# Side-chain substitutions in a minibinder against a VOC family protein

The target was a VOC family protein from Gammaproteobacteria.

Target sequence: MQYQQLKAQWPDFSQAILNFATLLGLKDGPLVCDHAALRVNDLTTAQALLAQWQEKGYVISDSIINGRPIYIIALNEPLQLGDWKIECVELPFPSKPYPQQGWEHIELVLPGNAVTMAELEQTLNTINPNIAAVLAANPSIKVKRSAPHAEGEKLANPTIAFKLNNICIKVHSADIKAVVASEKE

Starting binder sequence: GLARYVAFYKEKMEALKKAKTKAEKRRIIRELFYKYYGDKSEESLEAYIADREAEDDGDYFDANAR

Here is the predicted structure of the unmutated complex.
Amino acid sequence: MQYQQLKAQWPDFSQAILNFATLLGLKDGPLVCDHAALRVNDLTTAQALLAQWQEKGYVISDSIINGRPIYIIALNEPLQLGDWKIECVELPFPSKPYPQQGWEHIELVLPGNAVTMAELEQTLNTINPNIAAVLAANPSIKVKRSAPHAEGEKLANPTIAFKLNNICIKVHSADIKAVVASEKE
Amino acid sequence: GLARYVAFYKEKMEALKKAKTKAEKRRIIRELFYKYYGDKSEESLEAYIADREAEDDGDYFDANAR
């Protein structure tokens, strides 16, 4: 997997994300999309992509999350996904070989500075009051709740992930640049 | 930083070739994790193991990335 292959995959990934965001009722809100994330198959691929992405931006985080390095790269020029301008790419190093590689997810910042999962869910229901009905009508949509963090990270960042087929949309409460900046305090 | 993770990953993958059970894999990962990351918390080790085991169980839903 090379950088140019990821650029070639972006249009199809973007369309799949837009369709899924529309289904979830998240496309039309004034939400910020703060990063897009990769999945990589092996260590050699991750090292090569890290070097290639640093020609397109600069590393703002190399924190260990769940025992593996996760790089956040601030882009010199943002990625465009519909009306969303995405300023960061997430490049996680693998813990083992993975079957899937390429673009995996985007993450949307919900308003209201939620610090608990209950608060995040309240905001999500305000944005789309029909979200529970959408999920009930589409049992193939997988849902997972989490709060990923690095040691020393100070911002609470509850997260809900929605997965359909091979793509994922996550919602969280704090912009990735703010999360990363909190680790340096 | 990254050089340490690369060394850990390579030694871990080689050692895991002989492991037959979850218990053997966990023991090997624990030993090697602390060899390279003795300054990291037990919580970090348990999160690493849990993340890998979700992938082993066919759950490719990585909610533990950012």

All structures and effects described here are model predictions, and none has been checked by experiment.

## 1. Y48->T

Binder Y48, in the third helix, lay against target N66, G67 and S95 and hydrogen-bonded to the S95 backbone. The variant ranked worse than the starting design, which remained the incumbent. Threonine touched only target N66, and binder Y9 lost its contacts with target S95 and K96. The short side chain probably could not span the two target loops as tyrosine had in this setting.

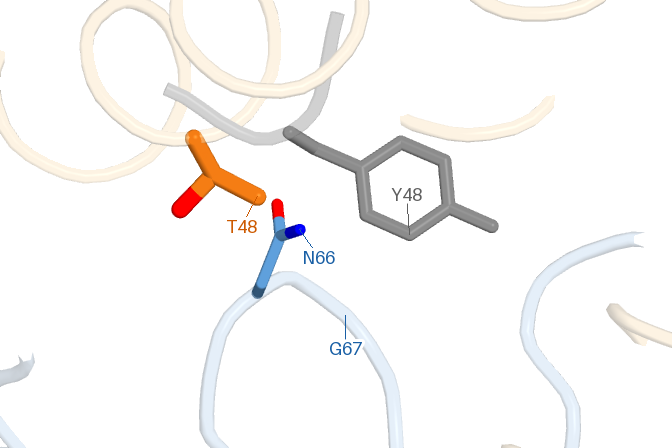
Y48->T near target N66 and G67, with the old binder laid onto the new pose, the old side chain gray, the new one orange and target residues blue. Only one of the repeated predictions is pictured each time, with dashes for its possible hydrogen bonds; the text follows the consensus of the predictions, so the two can differ.

## 2. Y9->Q

In the binder's first helix, Y9 rested on target L43, P94, S95 and K96. The predicted effect of glutamine was negative. It reached only L43 and S95, while binder V6 and K10 came away from target L43 and binder M13 from target P97. A flexible amide was probably a poor replacement for a flat ring against leucine and proline.

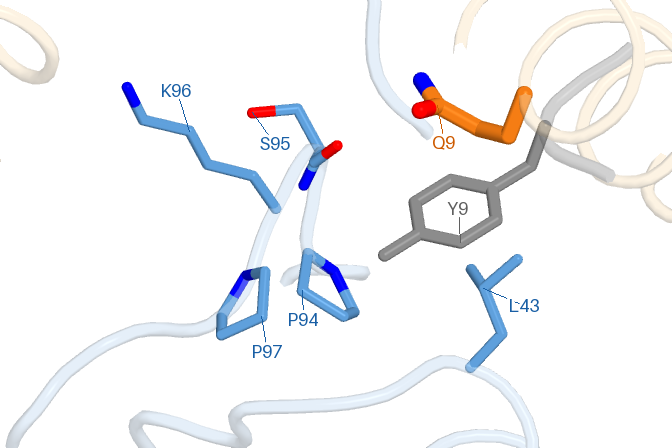
Y9->Q with target L43 and P94 through P97.

## 3. Y5->Q/Y9->D

Binder Y5, a helical turn before Y9, contacted target L43, R68, P69 and F93 and hydrogen-bonded to the P94 backbone. Y9 covered the adjoining surface from target L43 to K96. With both replaced, the binder was far less likely to bind, by the model. No reliable bound arrangement emerged. Removing both rings plausibly stripped the helix of much of its nonpolar grip, although their shares could not be separated here.

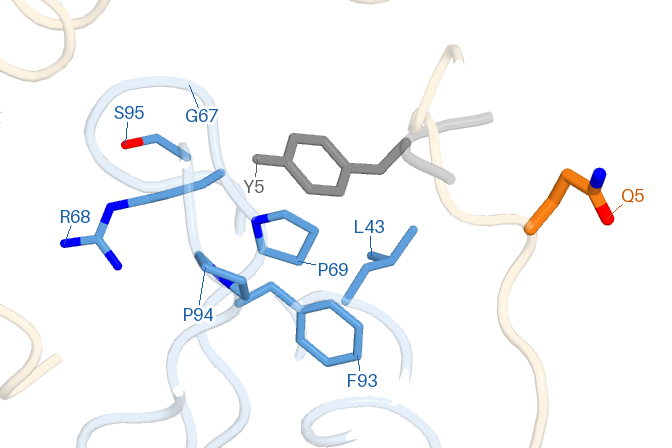
Y5->Q among target L43, P69, F93 and P94, with the variant laid onto the earlier design's pose.

## 4. Y48->N/Y60->V

Binder Y48 bridged target N66, G67 and S95. Y60, in the binder's C-terminal tail, leaned on target P99 and hydrogen-bonded through its backbone to target R39 and K163. The pair was predicted to be strongly deleterious. The model could not place the binder with confidence, so no contacts explain the result. Both side chains had become smaller, but neither could be blamed individually.

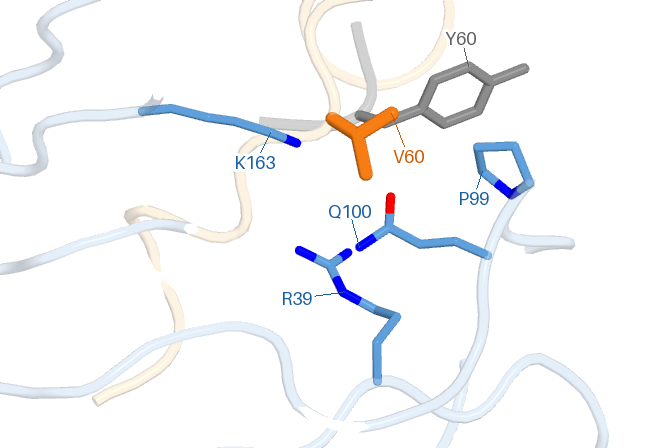
Y60->V with target R39, P99, Q100 and K163.

## 5. R52->H

Binder R52, in the third helix, lay along target S95 and K96, hydrogen-bonding to the S95 backbone and, through its own backbone, to K96. The histidine variant ranked better and became the incumbent. H52 kept the packing, and its backbone bonded to both target residues. Nearby, binder D51 gained hydrogen bonds to target S95 and Y98. A compact, mostly neutral ring may have suited the neighborhood of a lysine better than a long, positive arginine.

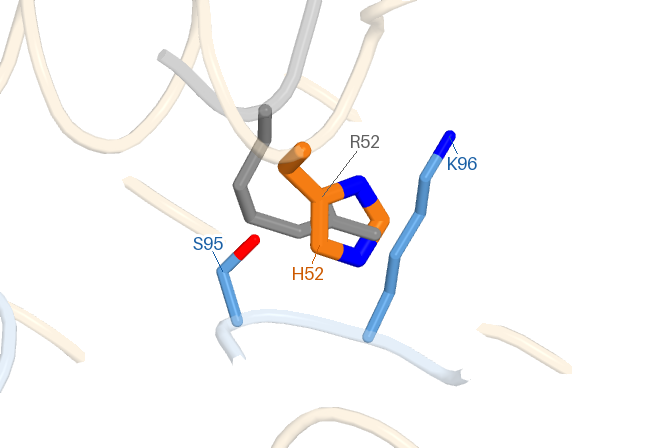
R52->H beside target S95 and K96.

## 6. Y48->N/D51->E

Binder Y48 now touched target G67, R68 and S95, still bonding to the S95 backbone. D51, a turn further along, formed a salt bridge with target R68 and hydrogen bonds with S95 and Y98. This variant was predicted to bind more weakly than the incumbent. N48 contacted only G67, bonding to its backbone, while E51 kept the salt bridge and the Y98 bond but merely rested against S95. The lost hydrogen bonds to S95 offered a possible explanation involving both substitutions.

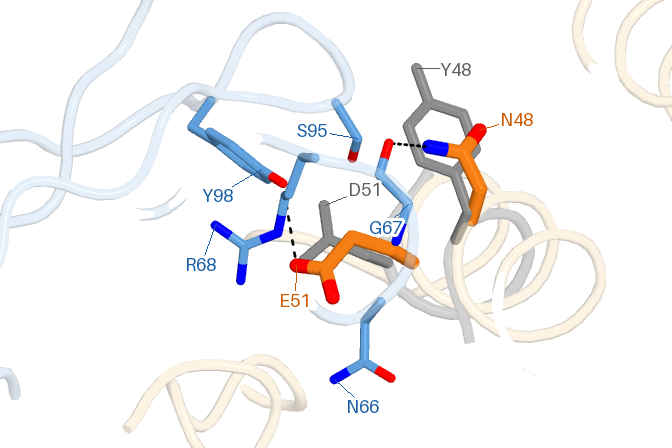
Y48->N/D51->E with target N66, G67, R68, S95 and Y98.

## 7. A65->I

Binder A65, the penultimate residue, touched target P92 and hydrogen-bonded through its backbone to target K170. Isoleucine was predicted to be beneficial, and the new incumbent carried it along with H52. It preserved both interactions and also reached target I70, E90 and H105. The larger hydrophobic side chain probably filled space that a methyl group had left empty against the target's strands.

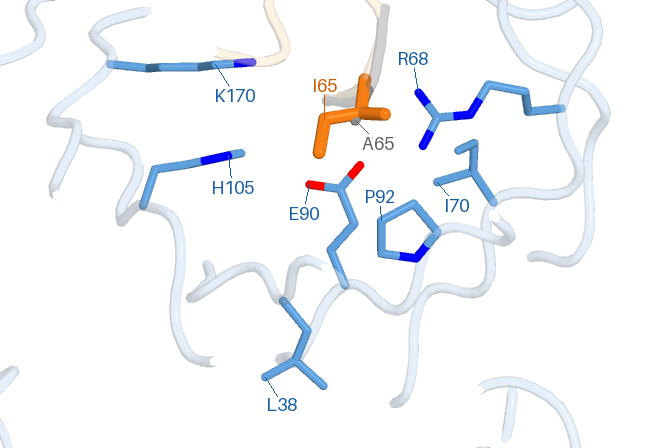
A65->I among target I70, E90, P92, H105 and K170.

## 8. Y5->Q

In the incumbent, binder Y5 sat against target L43, P69 and F93 and bonded to the P94 backbone. The predicted effect of this substitution was strongly negative. As in variant 3, no dependable pose was found, this time with binder Y9 intact. Glutamine can form hydrogen bonds, but it presumably could not reproduce the ring's fit to this nonpolar patch.

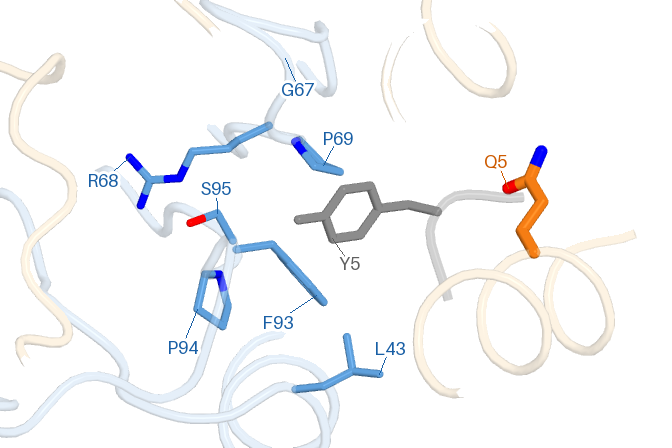
Y5->Q with target L43, P69, F93 and P94, the variant laid onto the earlier design's pose.

## 9. Y48->N

Binder Y48 still contacted target G67, R68 and S95, including the S95 backbone. With asparagine as the only change, the variant ranked far worse. N48 made no persistent contact with the target, and packing was also lost between binder D51 and target R68 and between binder Y9 and target K96. The small amide apparently gave up the ring's interactions without securing a replacement.

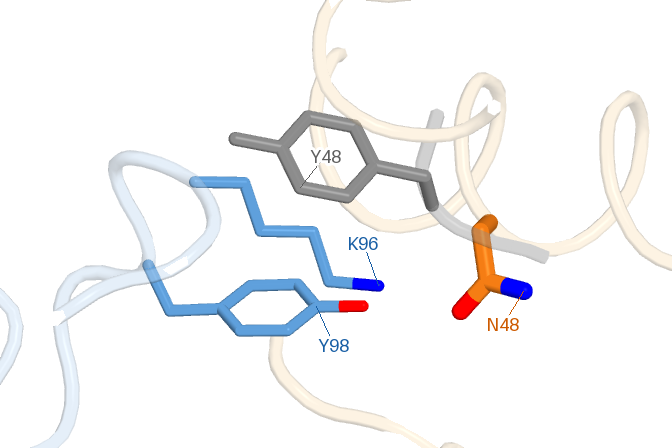
Y48->N with target K96 and Y98, the old binder laid onto the new pose.

## 10. A63->Y

In the binder's tail, A63 touched target K144 and made a backbone hydrogen bond to target S146. Tyrosine left the binder less likely to bind, by the model. The ring lay against target K144 and A161, but the S146 bond disappeared. Accommodating so large a group may have pulled the tail's backbone away from the target strand.

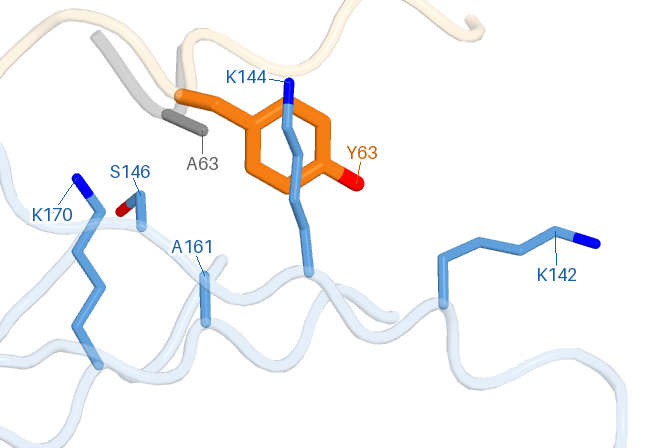
A63->Y with target K142, K144, S146, A161 and K170.

## 11. Y48->T/A63->V

Binder Y48 spanned target G67, R68 and S95, while binder A63 met target K144 and S146. The predicted effect was positive, and both substitutions joined H52 and I65 in the incumbent. T48 nestled against target N66 and G67 and hydrogen-bonded to their backbones, and binder D51 gained a bond to N66. V63 retained the K144 contact and the S146 bond while adding packing against S146.

Valine plausibly added surface without disturbing the tail. Threonine had ranked worse in variant 1, where it lacked these hydrogen bonds, so either the changed background suited it or valine outweighed its cost. Neither substitution was tested alone on this background.

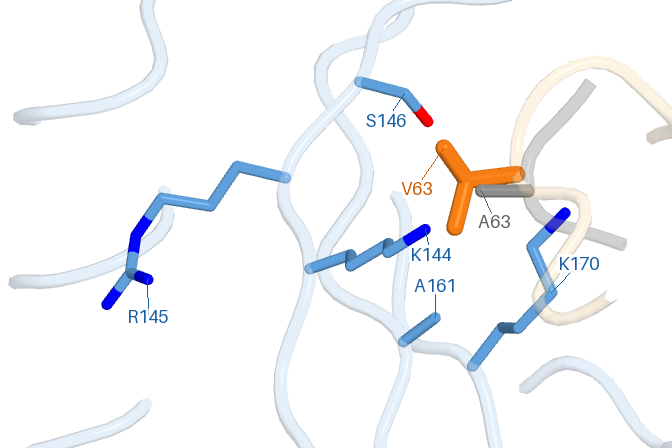
A63->V with target K144, R145, S146, A161 and K170.

## 12. L2->Q

Near the start of the first helix, binder L2 contacted only target F93. The glutamine variant was predicted to bind much more weakly. Q2 still touched F93 and added hydrogen bonds to target Q47 and Y71, but binder T48 lost its bonds to the target backbone at N66 and G67. The new polar contacts probably did not repay the loss of a hydrophobic partner for F93, and may have shifted the binder.

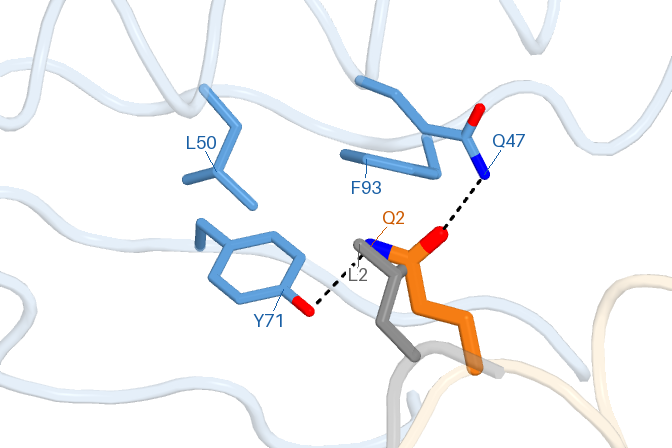
L2->Q with target Q47, L50, Y71 and F93.

## 13. Y5->P/M13->Q

Binder Y5 covered target L43, R68, P69 and F93 and bonded to the P94 backbone. Further along the same helix, M13 lay on target K96 and P97. The combination was predicted to be deleterious. P5 touched only P69, whereas Q13 kept methionine's partners. Loss of the ring, perhaps with helix strain from proline, was the likelier cause, though it was not isolated. The contacts did not explain why the penalty was milder than for Y5->Q.

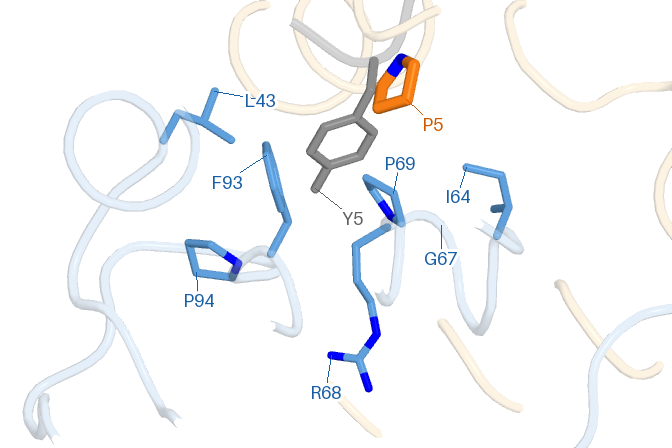
Y5->P with target L43, R68, P69, F93 and P94.

## 14. L2->E

Binder L2 again had target F93 as its sole partner. With glutamate there, the variant ranked far worse than the incumbent. E2 stayed against F93 and hydrogen-bonded to target Q47, while the salt bridge between binder D51 and target R68 was lost. Since neutral glutamine had also fared poorly, polarity beside F93 seemed a better explanation than charge alone.

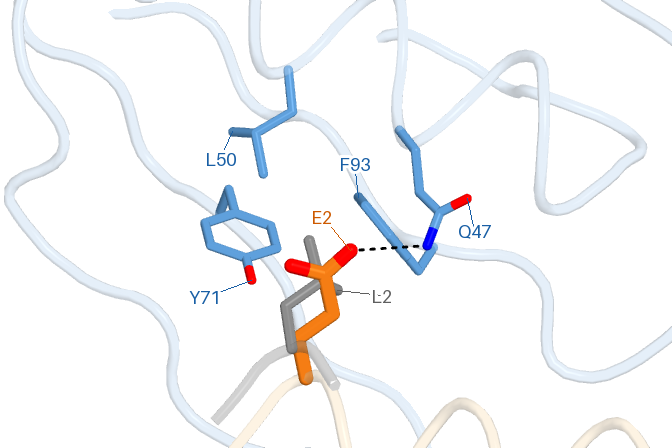
L2->E with target Q47, L50, Y71 and F93.

## 15. Y9->W

Binder Y9 rested on target L43, S95 and K96. Tryptophan was predicted to be strongly deleterious. It kept L43 and S95 and reached target P94 and P97, but left K96. Elsewhere, binder Y37 lost contact with target I64, and binder K40 and S41 lost interactions with target E151. The bulkier ring may have tilted the binder. Taken with Y9->Q, this suggested that the site selected for shape as well as aromatic character.

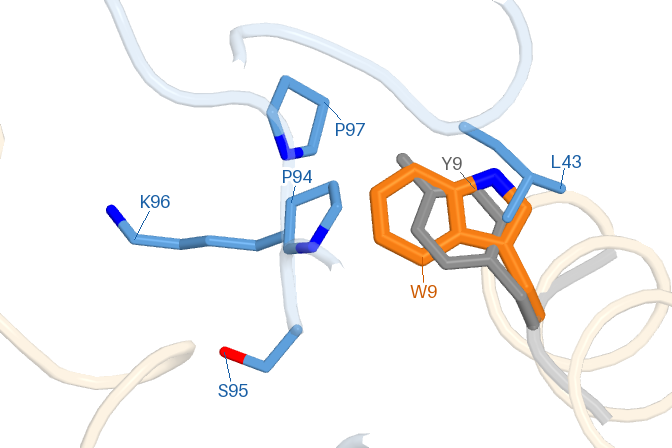
Y9->W with target L43 and P94 through P97.

## 16. D57->K/I65->A

Binder D57, in the third helix, had no lasting contact with the target. Binder I65 fitted against target R39, I70, P92 and H105, with a backbone bond to K170. The variant was much less likely to bind, by the model. K57 likewise found no steady partner, and A65 retained only the backbone bond. The lost packing probably mattered, in line with variant 7, although the charge reversal at binder position 57 could also have contributed.

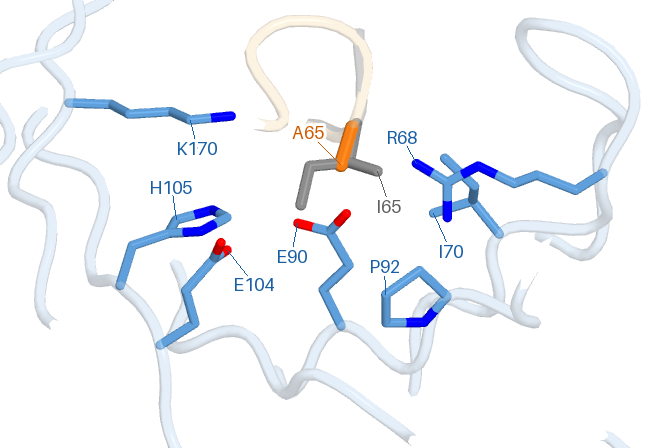
I65->A with target I70, E90, P92, H105 and K170.

## 17. S41->R/D56->Q

Binder S41, in a loop, hydrogen-bonded to target E151 through both side chain and backbone. Binder D56, in the third helix, formed a salt bridge with target K96. The variant ranked worse, leaving the incumbent in place. R41 only grazed target I64 and E151, forming no salt bridge despite its complementary charge, and Q56 merely brushed target K96, P97 and P99. Either lost polar anchor could have accounted for the decline.

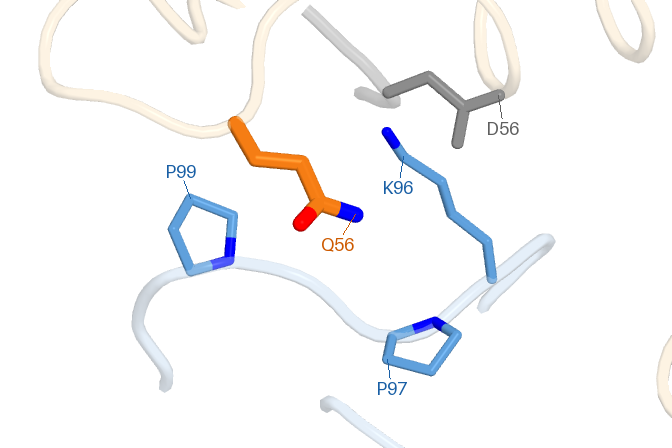
D56->Q near target K96, P97 and P99, with the old binder laid onto the new pose.

## The final design and what the target favors

The best design was variant 11, carrying Y48->T/R52->H/A63->V/A65->I. It ranked far better than the starting binder, and its interface was predicted with confidence.

Final binder sequence: GLARYVAFYKEKMEALKKAKTKAEKRRIIRELFYKYYGDKSEESLEATIADHEAEDDGDYFDVNIR

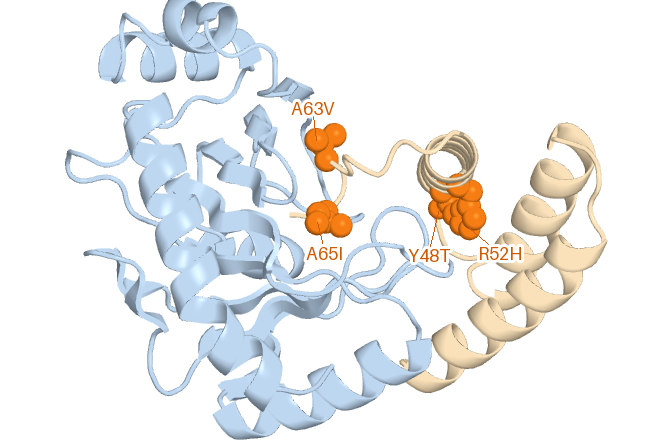
The final complex, with the target pale blue, the binder pale orange and side chains that differ from the start shown as orange spheres.

In the binder's first helix, the predictions favored leucine at position 2 against target F93, and tyrosines at 5 and 9 across target L43, P69 and the P94 to K96 stretch. In the third helix, they favored histidine over arginine at 52, beside target K96. Position 48 depended on context: threonine was carried forward only together with V63, when it bonded to the target backbone at N66 and G67.

In the binder's tail, the predictions favored isoleucine at 65 against target I70, P92 and H105, and a small side chain at 63 that preserved the backbone bond to target S146. The preferred design also kept binder S41, D51 and D56 paired with target E151, R68 and K96, respectively, though none was substituted alone. Binder F61 on the target strand around K144, D62 with target R39 and R68, and R66 with target E153 and E183 also carried the modelled interface, but were never varied.

The predictions argued against polar replacements at binder positions 2, 5 and 9, asparagine at 48, and oversized rings such as tryptophan at 9 or tyrosine at 63. They favored added bulk where it filled available space while leaving the surrounding hydrogen bonds intact.